Target, a bacterial DUF695 domain-containing protein: MNLKKEQKNNVKKKGVIGRYYQNGQPVIVSFENGLPHTRIRNKYAFLTVISWQYNGATNNGMPNEFENKKMVKFEQAIDSFFEPSENIHWAYNRTGNNLKEFIFYISSQSQFMESFNSILATHERYPIKIKFYEDPNWTELAKLIEDFKN

Starting binder, a nanobody (VHH): QVQLQESGGGLVQAGGSLRLSCAASGSEFWLVRMGWYRQAPGKEREFVAGISSGGSTNYADSVKGRFTISRDNAKNTVYLQMNSLKPEDTAVYYCAVRAFLLIDPATDEWELKEYWGQGTQVTVSS

Predicted starting complex, target first:
């Protein structure tokens, strides 16, 4: 894995942007470069992975402008709803090799899904899947931070 | 499978009221989020109102204060009470299930499932 740090045009999120290559195609990662207090980690113990499969054949595995606009609309809707409540903690996004992933830590699957379904009721269908994992020690974000340390 | 059948549409004068019903069959109605959508001629289908299994509601700005969504889980029915109707409310109204549901318990995978009724026409004359 060839890792590089690079500034991207995602001006809304704090954090670090990195790059690596997979199957000869670039993968861009935007991540929170620190873990919160243990109290927060213990409360938000569920890793939530939202996967968006797209066709990147014409753009070296990256989304074209049309698909990217839909992804931004989706992300803004999620951020706008959850920002006031702090019910979800952003961990990282990754984009490349025909896949975009949005990764969060949440406290309750049922509360998240209720809010998520309510938000998306007004949106078009997006090609996304959702998986939940228990990760009370936030090991997935910690590994990512370590991978980009040097 | 979920099957949805709308009823209660018709012709009404501006300022009038209608109550739409959506009967659901083929699954546990009370476990899923339900919604109403509408499509006017030449326009895209738009969200009108939604109700969670627990009764929490949300509305499009254009209908807030005039429309009320409710559900009766014992009857497997969702209702849309439409008051103070305007000619702009003229559309085919669709009942729908649009919710992320568990599709693979072994991997805890969730995907959007969509079920739509056939629609019921509401026409508001000026």
């Amino acid at each position: 894995m060839n890792l590089k740090k690079e500034q991207k045009n995602n001006v809304k999120k704090k954090g670090v942007i990195g790059r690596y290559y997979q199957n000869g195609q670039p993968v861009i990662v935007s991540f929170e470069n620190g873990l919160p207090h243990t109290r927060i980690r213990n409360k938000y113990a569920f890793l939530t992975v939202i996967s968006w499969q797209y066709n990147g054949a014409t753009n070296n595995g990256m989304p074209n402008e049309f698909e990217n606009k839909k992804m931004v609309k989706f992300e803004q809707a999620i951020d706008s709803f959850f920002e006031p409540s702090e019910n979800i903690h952003w961990a990282y996004n990754r984009t490349g090799n025909n896949l975009k992933e949005f990764i969060f830590y949440i406290s309750s699957q049922s509360q998240f899904m209720e809010s998520f379904n309510s938000i998306l009721a007004t949106h078009e269908r997006y090609p996304i899947k959702i998986k939940f994992y228990e990760d009370p020690n936030w090991t997935e974000l910690a590994k990512l931070i370590e991978d980009f340390k040097n | 499978q979920v099957q949805l059948q709308e009823s209660g549409g018709g012709l009404v004068q501006a300022g009038g009221s209608l109550r739409l019903s959506c009967a659901a069959s083929g699954s546990e109605f009370w476990l899923v989020r339900m919604g109403w959508y509408r499509q006017a001629p030449g326009k895209e289908r738009e969200f009108v109102a939604g109700i969670s299994s627990g009764g929490s509601t949300n509305y499009a700005d254009s209908v807030k204060g005039r429309f009320t969504i409710s559900r009766d889980n014992a009857k497997n029915t969702v209702y849309l009470q439409m008051n103070s109707l305007k000619p702009e409310d003229t559309a085919v109204y669709y009942c729908a299930v649009r919710a992320f549901l568990l599709i693979d318990p072994a991997t805890d995978e969730w995907e959007l499932k969509e079920y739509w009724g056939q629609g019921t026409q509401v026409t508001v004359s000026s």

Numbering runs sequentially along each chain as shown, not by an antibody scheme. The judgments of binding below were derived from interfaces in predicted structures; neither structures nor outcomes were measured.

The modelled site combined a target helix (Gln109 to Thr122), the loop after it (His123 to Arg125) and neighboring strands (Phe46 and Ile128 to Glu134). Its center was greasy, with Met113, Phe116, Leu120, Ile128, Ile130 and Phe132. Charge lay around it: Glu114 on the helix, Arg125 in the loop, Lys129 and Lys131 on a strand. The binder's CDR3 covered most of this surface, with Phe100 in the greasy center. CDR1 and framework residues Tyr37 and Phe47 met the helix.

## Step 1: positions 33, 52 and 114

Three substitutions were made together: p.Arg33Asn in CDR1, p.Ser52Tyr in CDR2 and p.Glu114Tyr in CDR3. Arg33 had formed a salt bridge with target Glu114 and packed against Asn117 and Ser118. Ser52 had only grazed target Glu114, while the binder's own Glu114 had paired with target Arg125.

The trio came out far behind in the prediction, and the starting design remained the incumbent. The model gave no trustworthy placement, so no new contacts could be read. Losing Arg33's positive charge opposite an acidic residue may have contributed, but the three effects cannot be separated.

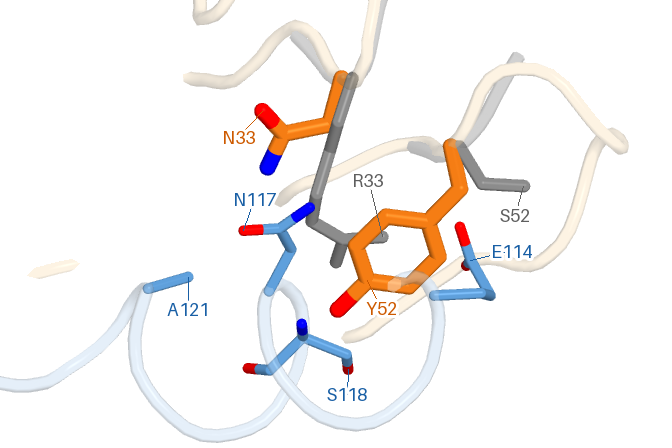
Close-up of p.Ser52Tyr and p.Arg33Asn laid onto the earlier design's pose, with the old side chains gray, the new ones orange and target residues Glu114, Asn117, Ser118 and Ala121 blue. Each close-up shows one of several predicted models, with close polar atoms joined by dashes; the text counts only contacts that most of the models share.

## Step 2: positions 99, 109 and 112

The next substitutions, all in CDR3, were p.Ala99Pro, p.Glu109Leu and p.Leu112Ile. Ala99 had lightly touched target Asn117. Glu109 had lain against Lys129 and Lys131, with a salt bridge to Lys129. Leu112 had packed against Arg125 and bonded to it through its backbone.

This combination was predicted to destabilize the complex severely, and the incumbent was kept. Again no reliable interface emerged. Leu109 could not replace the negative charge facing the lysines, a possible factor among three that were never separated here.

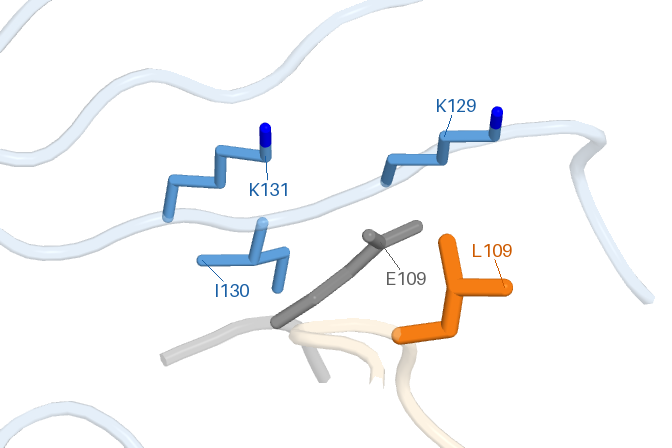
Close-up of p.Glu109Leu, with target residues Lys129, Ile130 and Lys131.

## Step 3: position 112

Here p.Leu112Thr stood alone. Leu112, late in CDR3, had packed against target Arg125 and made a backbone hydrogen bond to it.

The substitution fell far behind in the prediction, so Leu112 stayed. The variant's placement was too uncertain to show what Thr112 touched. Threonine is smaller and more polar than leucine, and probably gave Arg125 poorer cover.

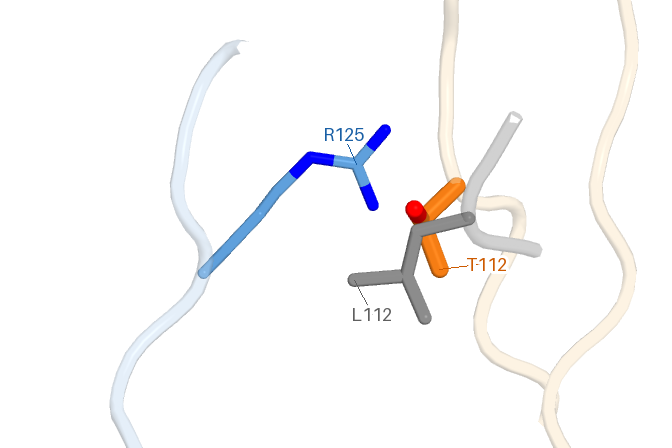
Close-up of p.Leu112Thr laid onto the earlier design's pose, with target residue Arg125.

## Step 4: position 110

The substitution was p.Trp110Tyr, in the middle of CDR3. Trp110 had packed on target Phe132 and paired backbone to backbone with Ile130.

It came out ahead in the prediction, and Tyr110 was carried into the new incumbent. Tyr110 kept both contacts, while Arg98 lost its hydrogen bond to the backbone of Ala121. The listed contacts therefore did not explain the gain; they showed only that another aromatic residue could fill the place.

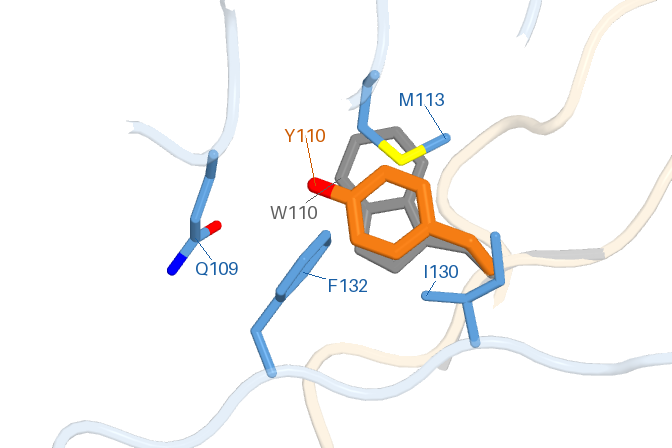
Close-up of p.Trp110Tyr, with target residues Gln109, Met113, Ile130 and Phe132.

## Step 5: position 110 again

Next came p.Tyr110Leu. Tyr110 had packed on target Phe132 and held the backbone pairing with Ile130.

The variant was predicted to destabilize the complex by a large margin, and Tyr110 was retained. Leu110 nevertheless showed the same two contacts. The likely difference was the missing aromatic ring beside Phe132, although the contacts alone did not reveal it.

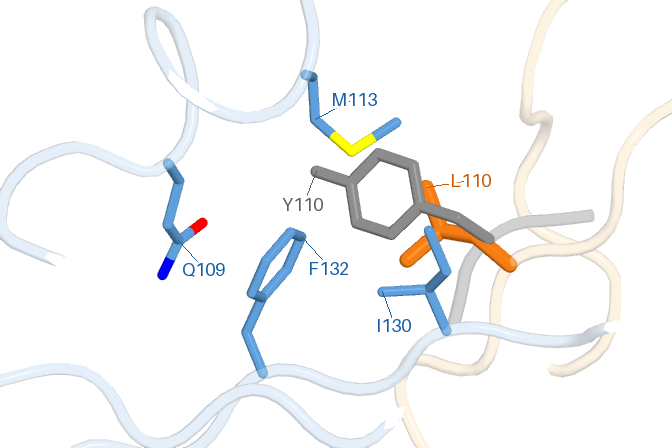
Close-up of p.Tyr110Leu, with target residues Gln109, Met113, Ile130 and Phe132.

## Step 6: position 108

The substitution p.Asp108Trp changed a CDR3 residue that had packed only on target Phe132.

It was predicted to stabilize the complex, and Trp108 joined Tyr110 in the incumbent. Trp108 now packed on Phe46, Gln109, Phe132, Tyr133 and Glu134, with a backbone pairing to Phe132. Glu109 lost its salt bridge with Lys129. The broad aromatic side chain probably suited this largely aromatic patch better than a small charged one.

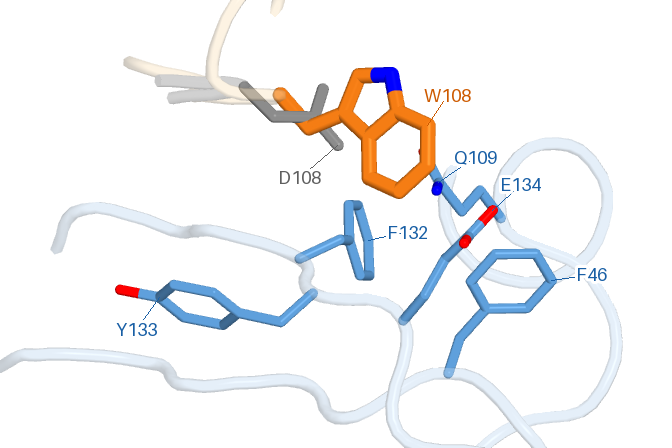
Close-up of p.Asp108Trp, with target residues Phe46, Gln109, Phe132, Tyr133 and Glu134.

## Step 7: position 112 again

This step tested p.Leu112Val. In the current incumbent, Leu112 packed on target Arg125.

The prediction placed the variant far behind, and Leu112 was kept. Val112 still packed on Arg125, but contacts were lost around it: Arg98 to the backbone of Leu120, Trp108 to Tyr133, and the binder's Glu114 to Arg125. As with threonine, the smaller side chain may have filled the space less well.

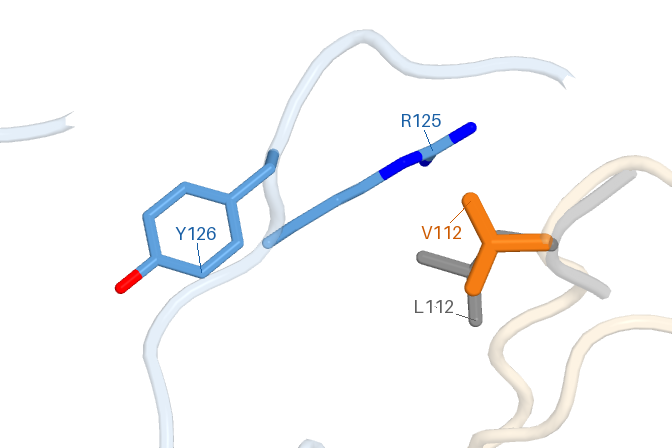
Close-up of p.Leu112Val, with target residues Arg125 and Tyr126.

## Step 8: position 54

In CDR2, p.Gly54Asp replaced a glycine that had no steady contact with the target.

The two designs came out about level in the prediction, and Gly54 remained. Asp54 sat near target Glu114, a residue of like charge. That offered no evident attraction, and any repulsion was apparently too weak to matter much.

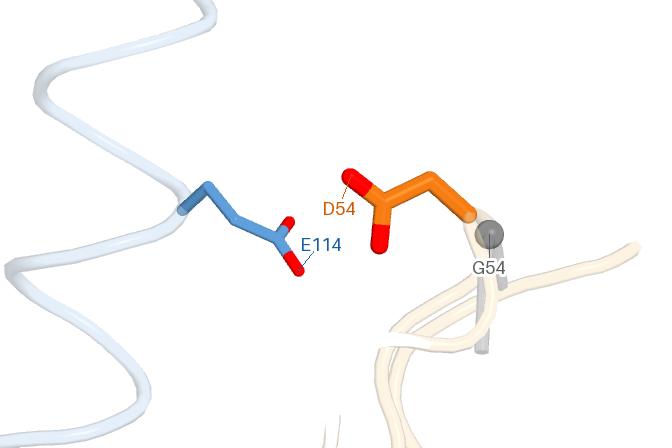
Close-up of p.Gly54Asp, with target residue Glu114.

## Step 9: position 99

The substitution was p.Ala99Val, at the start of CDR3. Ala99 had packed on target Asn117.

The variant landed far behind in the prediction, leaving Ala99 in place. Val99 still met Asn117, but Arg33 no longer packed there, gaining a hydrogen bond to Ser118 instead, and Arg98 lost its bond to the backbone of Leu120. The extra bulk probably crowded this spot.

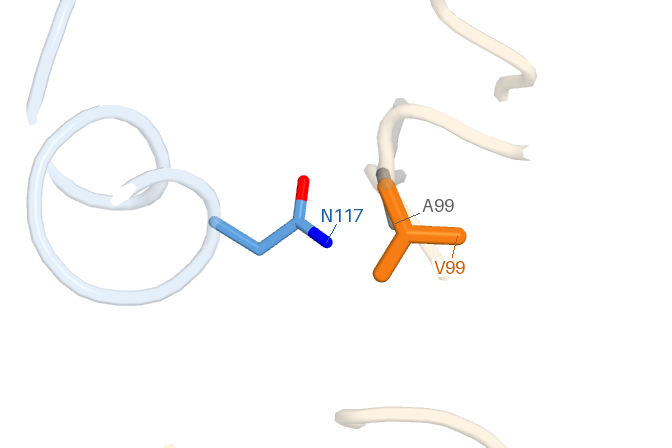
Close-up of p.Ala99Val, with target residue Asn117.

## Step 10: positions 107, 108 and 110

Three CDR3 substitutions came together: p.Thr107Lys, p.Trp108Leu and p.Tyr110Phe. Thr107 had brushed target Lys131 and Phe132. Trp108 had covered Phe46, Gln109, Phe132, Tyr133 and Glu134, and Tyr110 had packed on Met113 and Phe132. Both also had backbone pairings, with Phe132 and Ile130 respectively.

The set came out behind in the prediction, and none of it was adopted. Lys107 touched as little as before and Phe110 kept its predecessor's contacts, but Leu108 packed only on Phe132. The lost aromatic surface at 108 was a plausible cause, though not an isolated one.

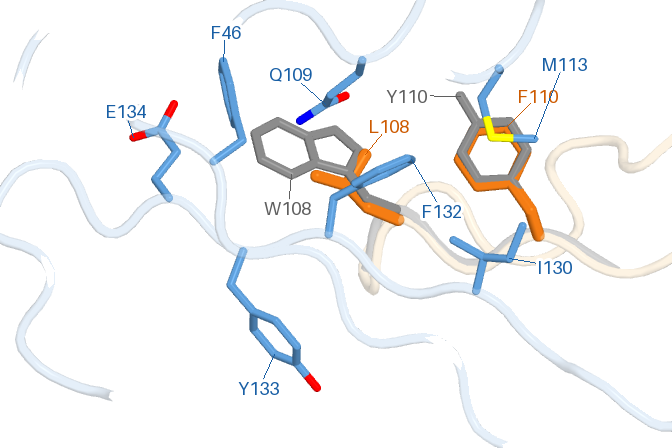
Close-up of p.Trp108Leu and p.Tyr110Phe, with target residues Phe46, Gln109, Met113, Ile130, Phe132, Tyr133 and Glu134.

## Step 11: positions 98, 108 and 114

The substitutions were p.Arg98His, p.Trp108Glu and p.Glu114Asp, all in CDR3. Arg98 had hydrogen-bonded to the backbone of target Leu120 and His123, Trp108 had covered the aromatic patch, and the binder's Glu114 had paired with Arg125.

Together they were predicted to destabilize the complex strongly, and the incumbent stood. The binder shifted: Arg33 left Asn117 and Ser118, and Tyr37 lost the backbone of Ala121, while Trp30 and Leu31 found new contacts on the helix. His98 packed on Arg125, Asp114 kept the salt bridge, and Glu108 made only marginal contact. A charged residue probably suited the aromatic patch poorly, but the causes remained entangled.

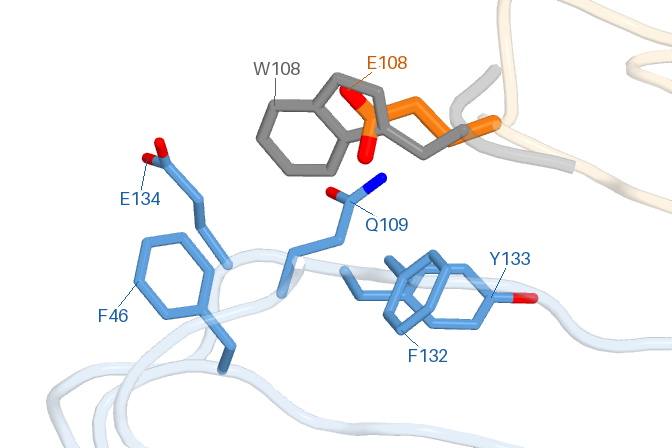
Close-up of p.Trp108Glu, with target residues Phe46, Gln109, Phe132, Tyr133 and Glu134.

## Step 12: position 98

Now p.Arg98Thr was made alone, replacing the arginine that had bonded to the backbone of target Leu120 and His123.

It came out behind in the prediction, and Arg98 was kept. Thr98 merely grazed Arg125, and the binder shifted much as in the previous step, with the same losses at Arg33 and Tyr37. The short threonine probably could not reach what the long arginine had held.

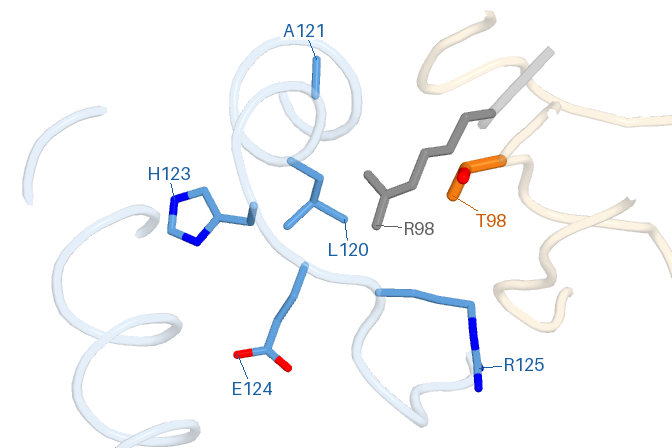
Close-up of p.Arg98Thr, with target residues Leu120, Ala121, His123, Glu124 and Arg125.

## Step 13: positions 56, 110 and 112

This step joined p.Ser56Thr in CDR2 to p.Tyr110Arg and p.Leu112Ile in CDR3. Ser56 had lightly touched target Glu114. Tyr110 had packed on Met113 and Phe132 and paired with the Ile130 backbone, and Leu112 had packed on Arg125.

The trio was far behind in the prediction, and the incumbent was unchanged. No dependable arrangement was modelled. Putting a charged arginine in a greasy, aromatic setting was a likely burden, but the other changes could have contributed.

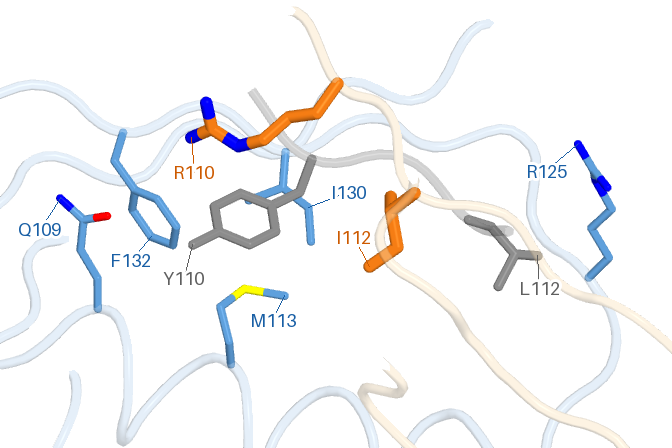
Close-up of p.Tyr110Arg and p.Leu112Ile laid onto the earlier design's pose, with target residues Gln109, Met113, Arg125, Ile130 and Phe132.

## Step 14: the same three positions

The substitutions were p.Ser56Lys, p.Tyr110Gly and p.Leu112Ile, replacing the same residues and contacts as in the previous step.

Once more the complex was predicted to be greatly destabilized, and all three were set aside. The interface could not be placed with confidence. Glycine has no side chain to cover Met113 and Phe132, which may have mattered, but the step did not isolate it.

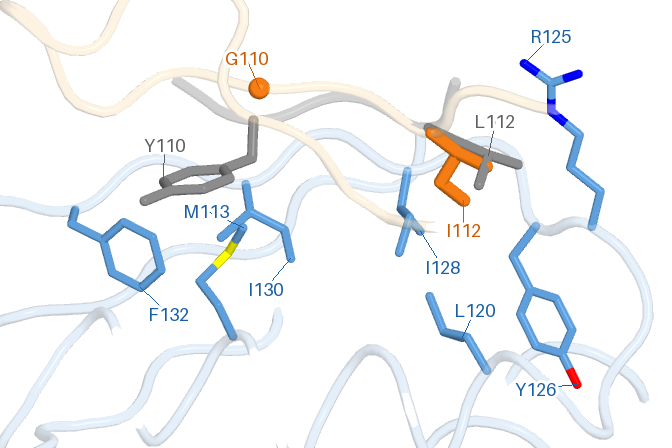
Close-up of p.Tyr110Gly and p.Leu112Ile, with target residues Met113, Leu120, Arg125, Tyr126, Ile128, Ile130 and Phe132.

## Step 15: positions 58, 110 and 112

Three substitutions were combined: p.Asn58Gln in CDR2, with p.Tyr110Trp and p.Leu112Tyr in CDR3. Asn58 had grazed target Ser118, Tyr110 had packed on Met113 and Phe132 and paired with the Ile130 backbone, and Leu112 had packed on Arg125.

The combination came out ahead in the prediction, and all three entered the incumbent. Gln58 packed on Ser118 and hydrogen-bonded to its backbone. Trp110 kept its packing and gained a hydrogen bond to Gln109, but lost the Ile130 pairing. Tyr112 still packed on Arg125. Trp108 lost its backbone pairing and Glu111 its contacts with Lys129. Larger side chains at all three positions may have improved coverage, but no single one could be credited.

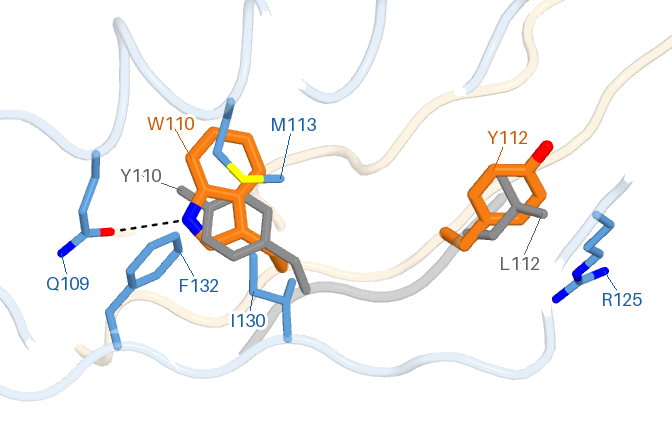
Close-up of p.Tyr110Trp and p.Leu112Tyr, with target residues Gln109, Met113, Arg125, Ile130 and Phe132.

## Step 16: position 56

The CDR2 substitution p.Ser56Glu replaced a serine that only skimmed target Glu114.

The prediction showed no clear difference, and Ser56 stayed. Glu56 lay near target Glu114, where like charges offered no attraction; as with Asp54, the effect appeared small.

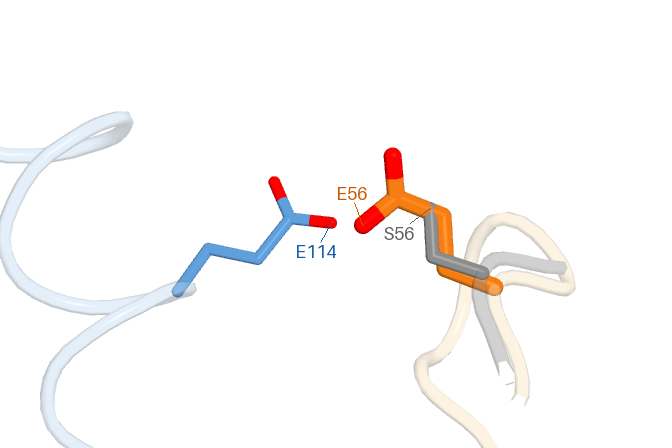
Close-up of p.Ser56Glu, with target residue Glu114.

## Step 17: position 114

Finally, p.Glu114Asp was tried alone, near the end of CDR3. In this incumbent, the binder's Glu114 barely met target Arg125.

The variant came out behind in the prediction, so Glu114 was retained. Asp114 did form a salt bridge with Arg125, which made the result surprising. The contacts did not explain it.

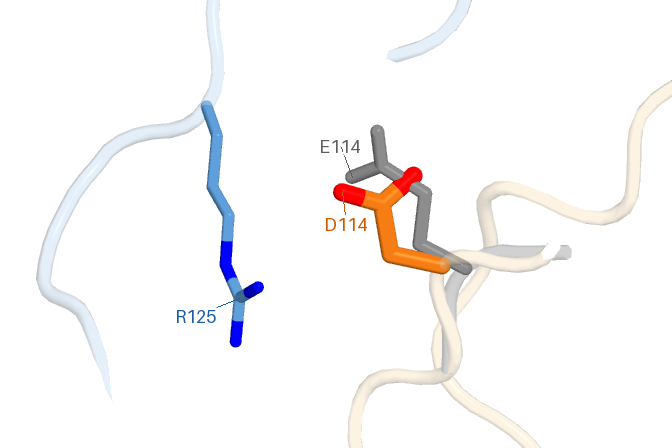
Close-up of p.Glu114Asp, with target residue Arg125.

## The final design

The incumbent from step 15 was the overall best, and was predicted to be far ahead of the starting design. It differed by p.Asn58Gln, p.Asp108Trp and p.Leu112Tyr; position 110 had passed through tyrosine and returned to tryptophan.

Final binder: QVQLQESGGGLVQAGGSLRLSCAASGSEFWLVRMGWYRQAPGKEREFVAGISSGGSTQYADSVKGRFTISRDNAKNTVYLQMNSLKPEDTAVYYCAVRAFLLIDPATWEWEYKEYWGQGTQVTVSS

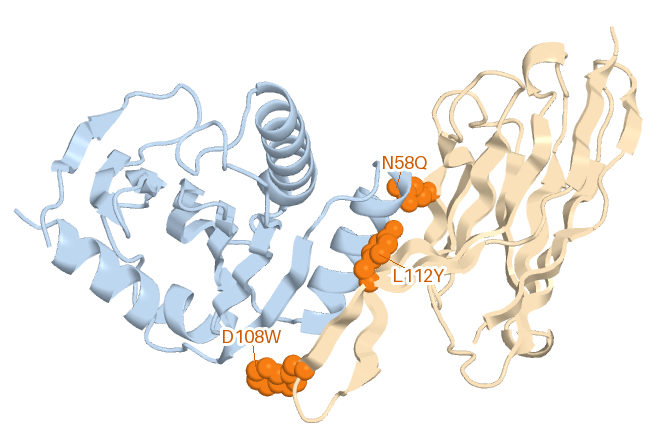
The whole final complex, with the target pale blue, the binder pale orange and the side chains that differ from the start shown as orange spheres.

## What this target wanted from a binder

The predictions favored a broad aromatic surface from CDR3. Position 108 favored tryptophan over aspartate against Phe46, Phe132 and Tyr133; leucine and glutamate there appeared only in losing combinations. Position 110 favored an aromatic residue near Met113 and Phe132. Leucine alone fell far behind, while the choice between tyrosine and tryptophan seemed to depend on the surrounding design.

Position 112, over Arg125, favored leucine or, in the winning combination, tyrosine. Threonine and valine each failed alone, so smaller side chains were best avoided. Phe100, never varied, filled the greasy center throughout the confident models.

Around that core, position 98 favored a long, positively charged arginine reaching the target's backbone near the end of the helix. Position 99 favored small alanine over bulkier valine. Position 114 favored glutamate over aspartate, for reasons the contacts left open. Arg33 made useful-looking contacts with the helix, but its replacement was never tested alone.

In CDR2, glutamine at 58 was promising but unproven by itself. Acidic residues at 54 and 56, close to target Glu114, brought no predicted gain. Overall, the predictions favored large aromatics over the greasy strands, arginine at the helix end and little added bulk beside Asn117.